The target is an NAD(P)(+)--arginine ADP-ribosyltransferase, or one domain of it: MLYTSNAIYKQLNTALRSEDRNKIKKYYPYLRLLFEALNRLPQQKRSLWRGIGVDLFDQYSVGSTITWWGVSSCTSDMQVAKNFMKGCGTACTFLTVNCKSAVDISKITFYGNEKESLLAPGTQLKVLNSSRKGKVAEITLEEVGRLVD

The starting binder is a 74-residue minibinder: MSEFFKLLKKAGFSKDEAFSMIAIAILVVRDEYSGGSSSRIRKDYREMLKLFSPKQQKAIYEVLEILKKKFESN

The predicted pose of the binder on its target:
Amino acid sequence: MLYTSNAIYKQLNTALRSEDRNKIKKYYPYLRLLFEALNRLPQQKRSLWRGIGVDLFDQYSVGSTITWWGVSSCTSDMQVAKNFMKGCGTACTFLTVNCKSAVDISKITFYGNEKESLLAPGTQLKVLNSSRKGKVAEITLEEVGRLVD
Amino acid sequence: MSEFFKLLKKAGFSKDEAFSMIAIAILVVRDEYSGGSSSRIRKDYREMLKLFSPKQQKAIYEVLEILKKKFESN
Repeated sequence: MLYTSNAIYKQLNTALRSEDRNKIKKYYPYLRLLFEALNRLPQQKRSLWRGIGVDLFDQYSVGSTITWWGVSSCTSDMQVAKNFMKGCGTACTFLTVNCKSAVDISKITFYGNEKESLLAPGTQLKVLNSSRKGKVAEITLEEVGRLVD
Repeated sequence: MSEFFKLLKKAGFSKDEAFSMIAIAILVVRDEYSGGSSSRIRKDYREMLKLFSPKQQKAIYEVLEILKKKFESN
């Protein structure tokens, strides 16, 4: 499970767990816009990185498939993710994500310098490798599909 | 960090939400620039705004206005 702090994805996950379709419907306009925006942009096969301030080692076992339900931003600059990890005071996770359909927003924003790419909601990731180095769980993920078209 | 990202973060969007809003803002502006704004995109945009606080809505609007000016100068 992707750990994000954003209110929309927390509310969406809560609605999915409640199995109440009416609670989910208010997010459909947002999801439709997001998928259309991402699908109109060039998708790239590339490696990306992300630092996460919680320990995901036990949740991300090798060979399992994880679904990231919300949109996920990952950096194309490994050093940016490593620098985030230097500030962790507790156990945390360093992700390497081998993507097939990442969307590089820096090439389309006119401001050009963001080294961030997006993975669509519902991206499915297989855990290829997981290990610990001190307080850091180092996990390698590979995109294998998407739940939503 | 881009100007758009900082503006959205100040309004209370998370990192992932801010980047998703930038992607959506680009879609909306490009649709308007094409001269035939999709009624579905426009409707979905208005409905999507209802998910956010007035402060967040103002930030999204500001991003759209900046993008419109940049797109027109390109």

The target's site has a helical face, with hydrophobic Tyr30, Leu33 and Leu34 near charged Arg32 and Glu36. Strands supply Arg50, Ser73, Glu116 and Leu118, and loops add Val71 and the stretch from Ile108 to Tyr111. The binder's second helix lies across this surface, flanked by its other helices. Every structure and outcome here comes from prediction, and none has been measured.

In what direction, if any, would glutamine in place of the binder's Glu3 and lysine in place of its Leu51 move binding? Neither way, by prediction. Position 3, in the first helix, gives up a hydrogen bond to the target's Tyr111. Position 51, in the third, keeps the target's Lys26 but loses Tyr27. These contacts seem dispensable, and the starting design stays.

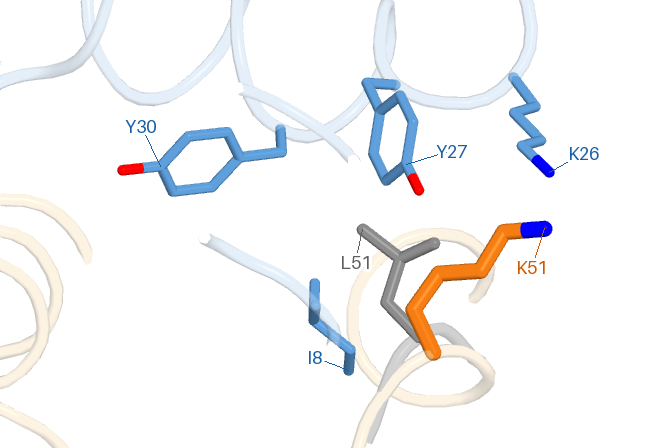
Lysine in place of binder Leu51 near target Ile8, Lys26, Tyr27 and Tyr30, with the old side chain gray, the new one orange and the target's residues blue. Dashes in these pictures mark polar contacts in a single prediction; the description keeps to bonds found in a majority of the models.

Would alanine in place of the binder's Ser20 be a step backward? No, it is a predicted step forward. Serine, in the second helix, hydrogen-bonds to the target's Tyr30 and rests against Leu34. Alanine only grazes those two, along with the target's Val71 and Leu118. In such greasy surroundings, burying a hydroxyl may cost more than its hydrogen bond repays. This becomes the best design so far.

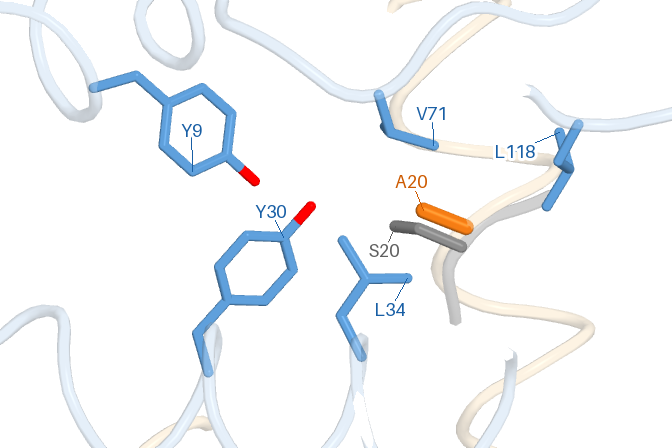
Alanine in place of binder Ser20, among target Tyr30, Leu34, Val71 and Leu118.

Is the variant with alanine in place of the binder's Lys15 and arginine in place of its Ala23 an improvement? No, predicted binding is far worse. Lys15 sits near the target's like-charged Arg50, whereas alanine makes no lasting contact. Ala23 brushes the target's Ala37 and Ile108, while arginine presses against Leu41 and Ile108. The binder's Asp16 also loses its salt bridge to target Arg50. A bulky charge in a hydrophobic spot is a plausible cause, though the two mutations cannot be separated. Both are dropped.

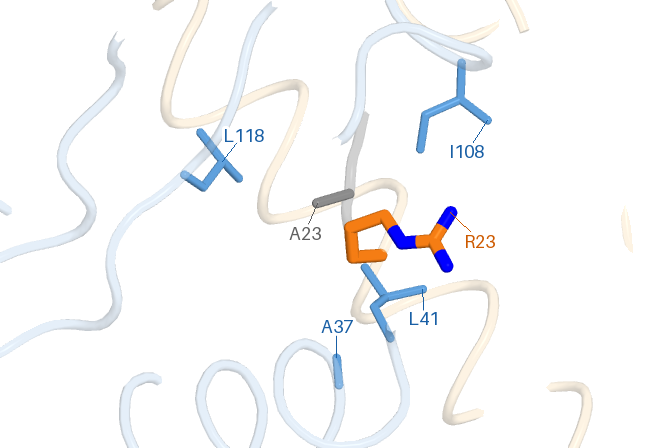
Arginine in place of binder Ala23, with target Ala37, Leu41, Ile108 and Leu118.

Do glutamine in place of the binder's Arg30 and asparagine in place of its Glu47 favour or disfavour binding? The prediction says neither. Arg30 has no settled partner, and glutamine only skims the target's Arg40. Asparagine leans on the target's Pro29 just as glutamate does. Neither original charge forms a salt bridge with the target, which may be why removing them matters little. The pair is not kept.

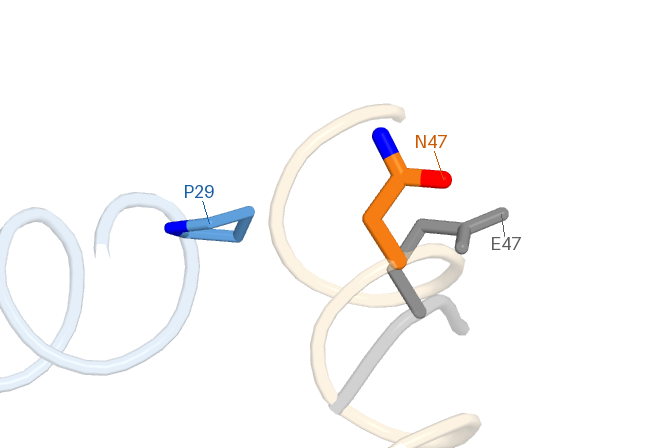
Asparagine in place of binder Glu47, beside target Pro29.

Is histidine in place of the binder's Ser2 worth pursuing? Not for binding, which is computed to be about the same. Serine's hydrogen bonds to the target's Glu114 disappear, while the binder's Met1 settles against target Thr109 and Glu114. That may compensate, or these bonds at the chain's tip may be worth little. Serine stays.

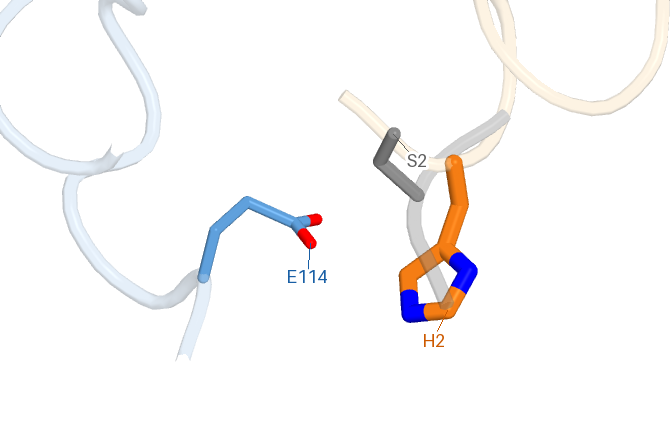
Histidine in place of binder Ser2, with target Glu114.

Could leucine in place of the binder's Ala20 give a tighter hold? No, the modelled hold is looser. Leucine makes fuller contact than alanine with the target's Tyr30, Leu34 and Val71. However, the binder's Ile24 loses target Tyr30 and Leu34, and its Leu27 loses target Leu33. The larger side chain seems to prop the helix away from the surface, so alanine remains.

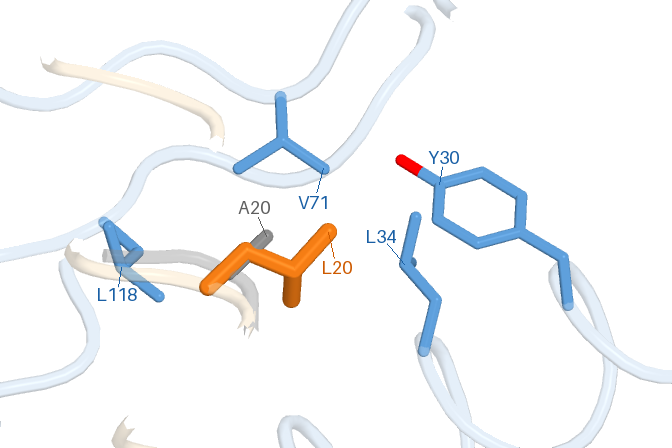
Leucine in place of binder Ala20, among target Tyr30, Leu34, Val71 and Leu118.

Which way would tyrosine in place of the binder's Met1 and leucine in place of its Ile26 move binding? Downward, in the prediction. Methionine has no stable contact, and tyrosine only brushes the target's Thr109, Phe110 and Tyr111. Leucine keeps isoleucine's contact with target Ile108. Meanwhile, binder Ser2 loses its backbone hydrogen bond to target Glu114, and binder Phe71 leaves target Phe110. The fit along this loop may be disturbed by either mutation, and neither is retained.

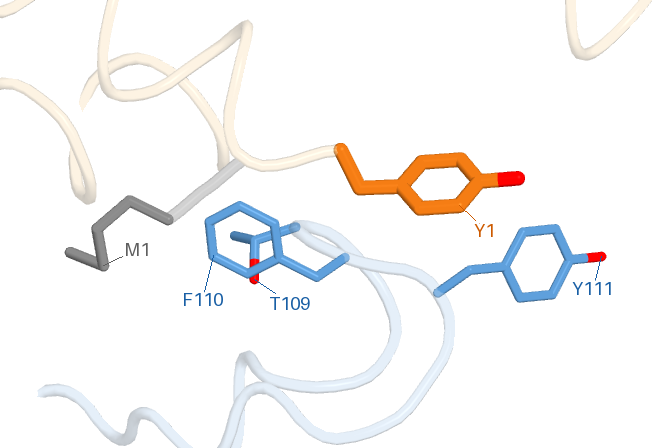
Tyrosine in place of binder Met1 near target Thr109, Phe110 and Tyr111, with the old binder laid onto the new pose.

Would isoleucine in place of the binder's Glu17 and phenylalanine in place of its Met48 be a step backward? No, the prediction is more like standing still. Glu17 has no consistent partner in this comparison, while isoleucine reaches the target's Tyr9. Phenylalanine covers the target's Tyr30 and Leu33, as methionine does. The added hydrophobic surface brings no evident gain, and the best design so far is unchanged.

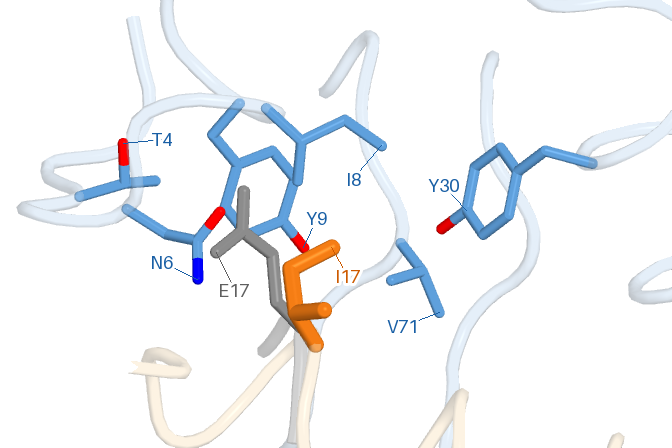
Isoleucine in place of binder Glu17, near target Asn6, Ile8 and Tyr9.

Is valine in place of the binder's Ile26 an improvement? Yes, it is predicted to bind better. Both side chains sit against the target's Ile108, so the contacts do not explain the gain. Valine is one carbon smaller and may let the second helix seat more comfortably by that loop. It joins Ala20 in the best design so far.

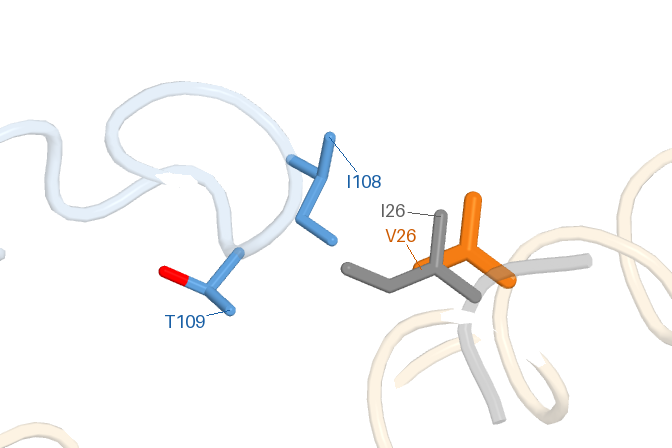
Valine in place of binder Ile26, beside target Ile108 and Thr109.

Does aspartate in place of the binder's Glu17 favour or disfavour binding? It is expected to do neither. Here glutamate touches the target's Asn6 and hydrogen-bonds to the backbone of Ala7, whereas the shorter aspartate lies against Ile8. This looks like an even exchange along the same stretch of target, and glutamate stays in this round.

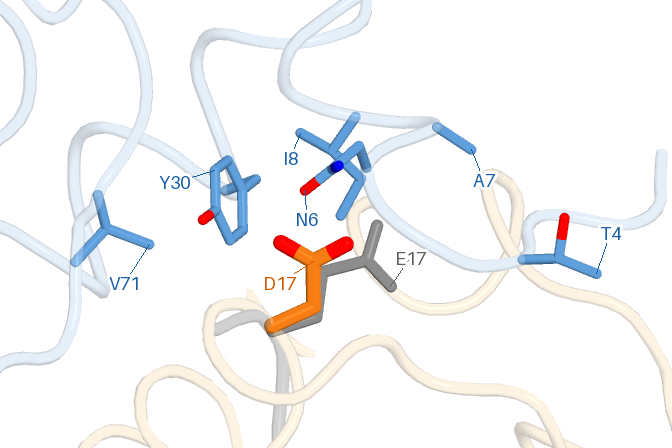
Aspartate in place of binder Glu17, near target Asn6, Ala7 and Ile8.

Is leucine in place of the binder's Phe19 worth pursuing? Not for predicted binding, which holds level. Leucine keeps the ring's contacts with the target's Ile105, Glu116 and Leu118 but loses Glu114, and binder Lys15 moves against target Glu116. A hydrophobic side chain seems sufficient here, aromatic or not. Phenylalanine is retained.

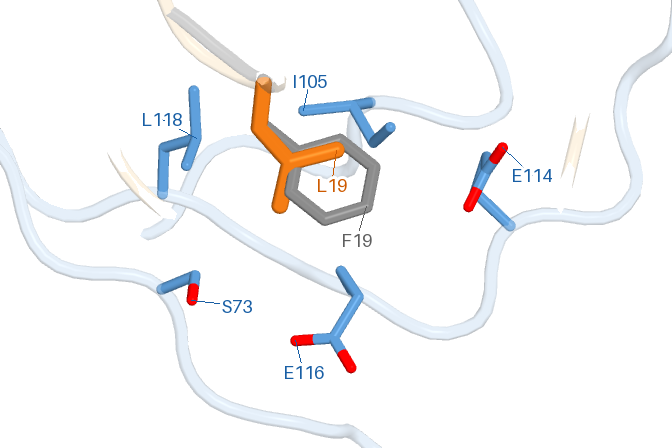
Leucine in place of binder Phe19, with target Ile105, Glu114, Glu116 and Leu118.

Could leucine in place of the binder's Phe19, together with alanine in place of its Arg42, tighten the hold? No, the computed hold stays similar. This time leucine meets only the target's Ile105 and Glu116. Position 42, in the third helix, does not engage the target as either residue, which fits a result like that of leucine alone. Neither mutation goes forward.

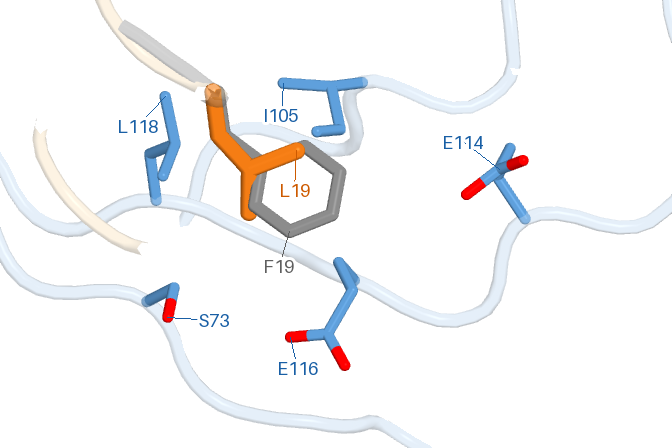
Leucine in place of binder Phe19, with target Ser73, Ile105, Glu116 and Leu118.

In what direction would valine in place of the binder's Ala20 move binding? Downward, according to the model. Like leucine, valine presses on the target's Tyr30, Leu34 and Val71, and now binder Asp16 loses its contact with target Val71. With serine, leucine and valine all behind alanine, this spot appears to want something both tiny and nonpolar. Alanine stays.

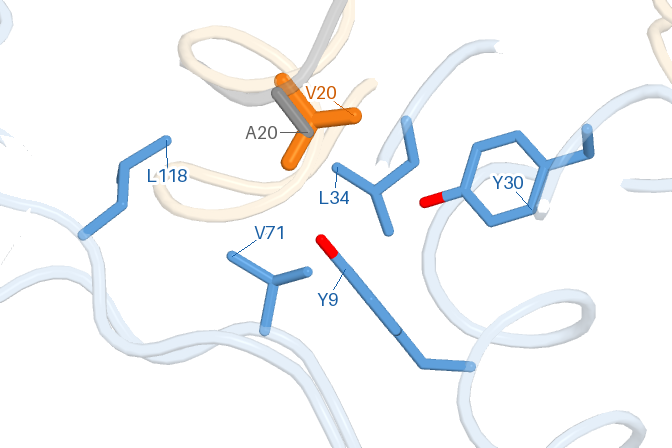
Valine in place of binder Ala20, among target Tyr30, Leu34, Val71 and Leu118.

Would aspartate in place of the binder's Glu17 and glutamate in place of its Lys70 be a step backward? No, they are a predicted step forward. Position 17 trades the target's Asn6 and Ala7 for Ile8, which it both touches and hydrogen-bonds through the backbone. In the fourth helix, Lys70 meets only the target's Phe110, while glutamate also reaches Tyr111. Aspartate alone made no difference, which points to Glu70 or to the combination, but Glu70 is not tested alone. Both enter the best design so far.

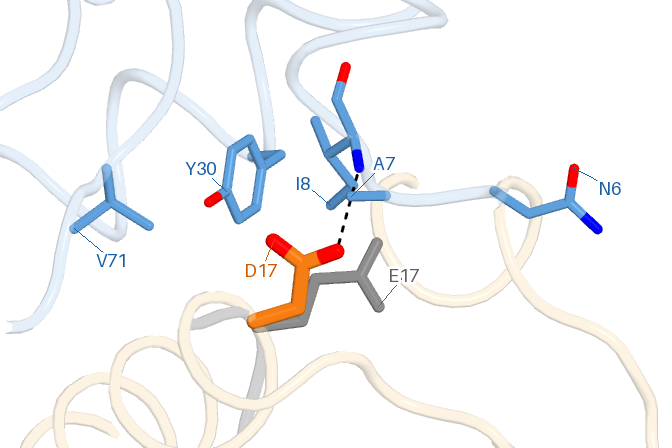
Aspartate in place of binder Glu17, near target Asn6, Ala7 and Ile8.

Is glutamate in place of the binder's Asp44 an improvement? No, it is computed to be on par. Either acid, on the third helix, forms a salt bridge with the target's Arg32 and lies against Pro29 and Leu33. The binder's Arg40 gains a salt bridge to target Glu36 but also nears the target's own Arg40, and these effects may cancel. Aspartate stays.

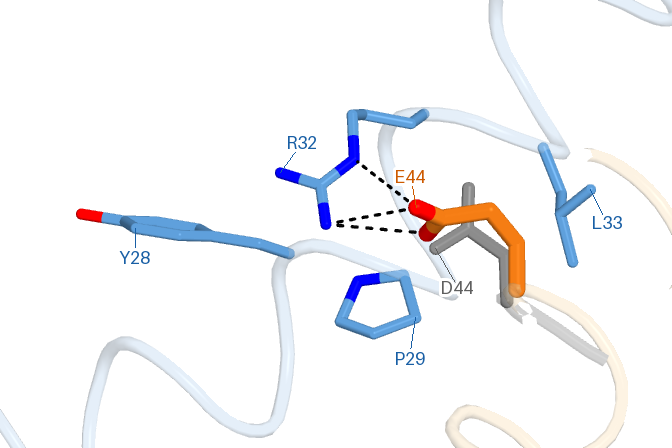
Glutamate in place of binder Asp44, with target Pro29, Arg32 and Leu33.

Does tyrosine in place of the binder's Phe52 favour or disfavour binding? Neither, as modelled. Phenylalanine, in a loop, rests on the target's Ile8, while tyrosine makes only glancing contact with Ile8 and Tyr30. This edge of the interface seems to tolerate the hydroxyl without rewarding it, and the mutation is left behind.

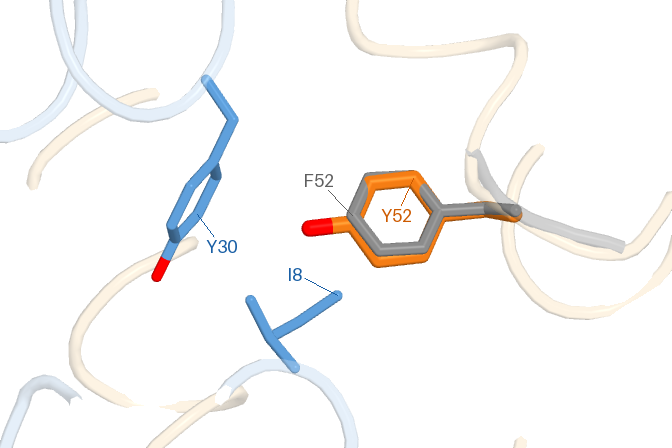
Tyrosine in place of binder Phe52, near target Ile8 and Tyr30.

Is the variant with leucine in place of the binder's Ser14 and asparagine in place of its Ile22 worth pursuing? No, it is predicted to bind worse. Serine grazes the target's Ala7, and leucine lies against Asn6. Ile22 lightly touches the target's Ile108 and Thr109, whereas asparagine hydrogen-bonds to the Ile108 backbone. Binder Asn74 also loses target Phe110. The new contacts do not explain the decline. Asparagine suits helices poorly and serine often caps their start, so either mutation could unsettle the second helix. Both are discarded.

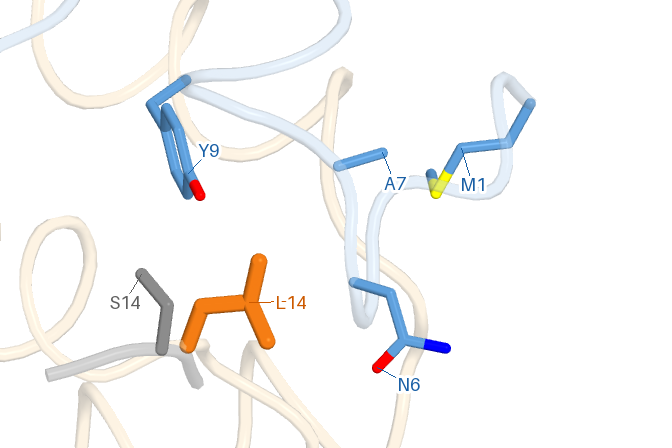
Leucine in place of binder Ser14, near target Asn6, Ala7 and Tyr9.

The best design overall carries alanine in place of Ser20, valine in place of Ile26, aspartate in place of Glu17 and glutamate in place of Lys70. It is predicted to bind far better than the start, with a confidently modelled interface.

Its sequence is: MSEFFKLLKKAGFSKDDAFAMIAIAVLVVRDEYSGGSSSRIRKDYREMLKLFSPKQQKAIYEVLEILKKEFESN

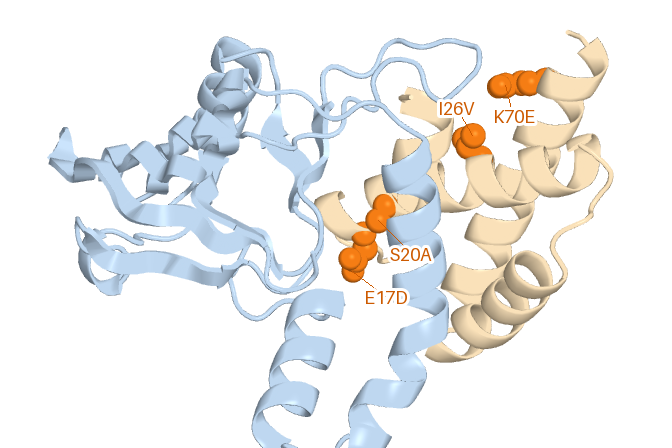
The whole final complex, with the target pale blue, the binder pale orange and the side chains that differ from the start as orange spheres.

What does this target want from a binder? The predictions favour a closely seated, largely hydrophobic second helix. Binder Met21, Ile24 and Leu27, joined by Met48 from the third helix, cover the face around target Tyr30, Leu33 and Leu34. Binder position 20 does best as alanine, and position 26 as valine against target Ile108. Position 19 accepts phenylalanine or leucine beside target Ile105.

Charged residues border this core in the final model. Binder Asp16 pairs with target Arg50, binder Lys15 with target Glu116, and an acid of either length at binder position 44 with target Arg32. Binder Asp17 by target Ile8 and binder Glu70 by target Phe110 and Tyr111 are favoured as a pair.

The predictions argue against bulk or a hydroxyl at binder position 20. Arginine at 23, asparagine at 22 and leucine at 26 also call for caution, though each fared worse only alongside another mutation. Extra contacts alone do not earn a better prediction here, and two of the gains come from making a side chain smaller.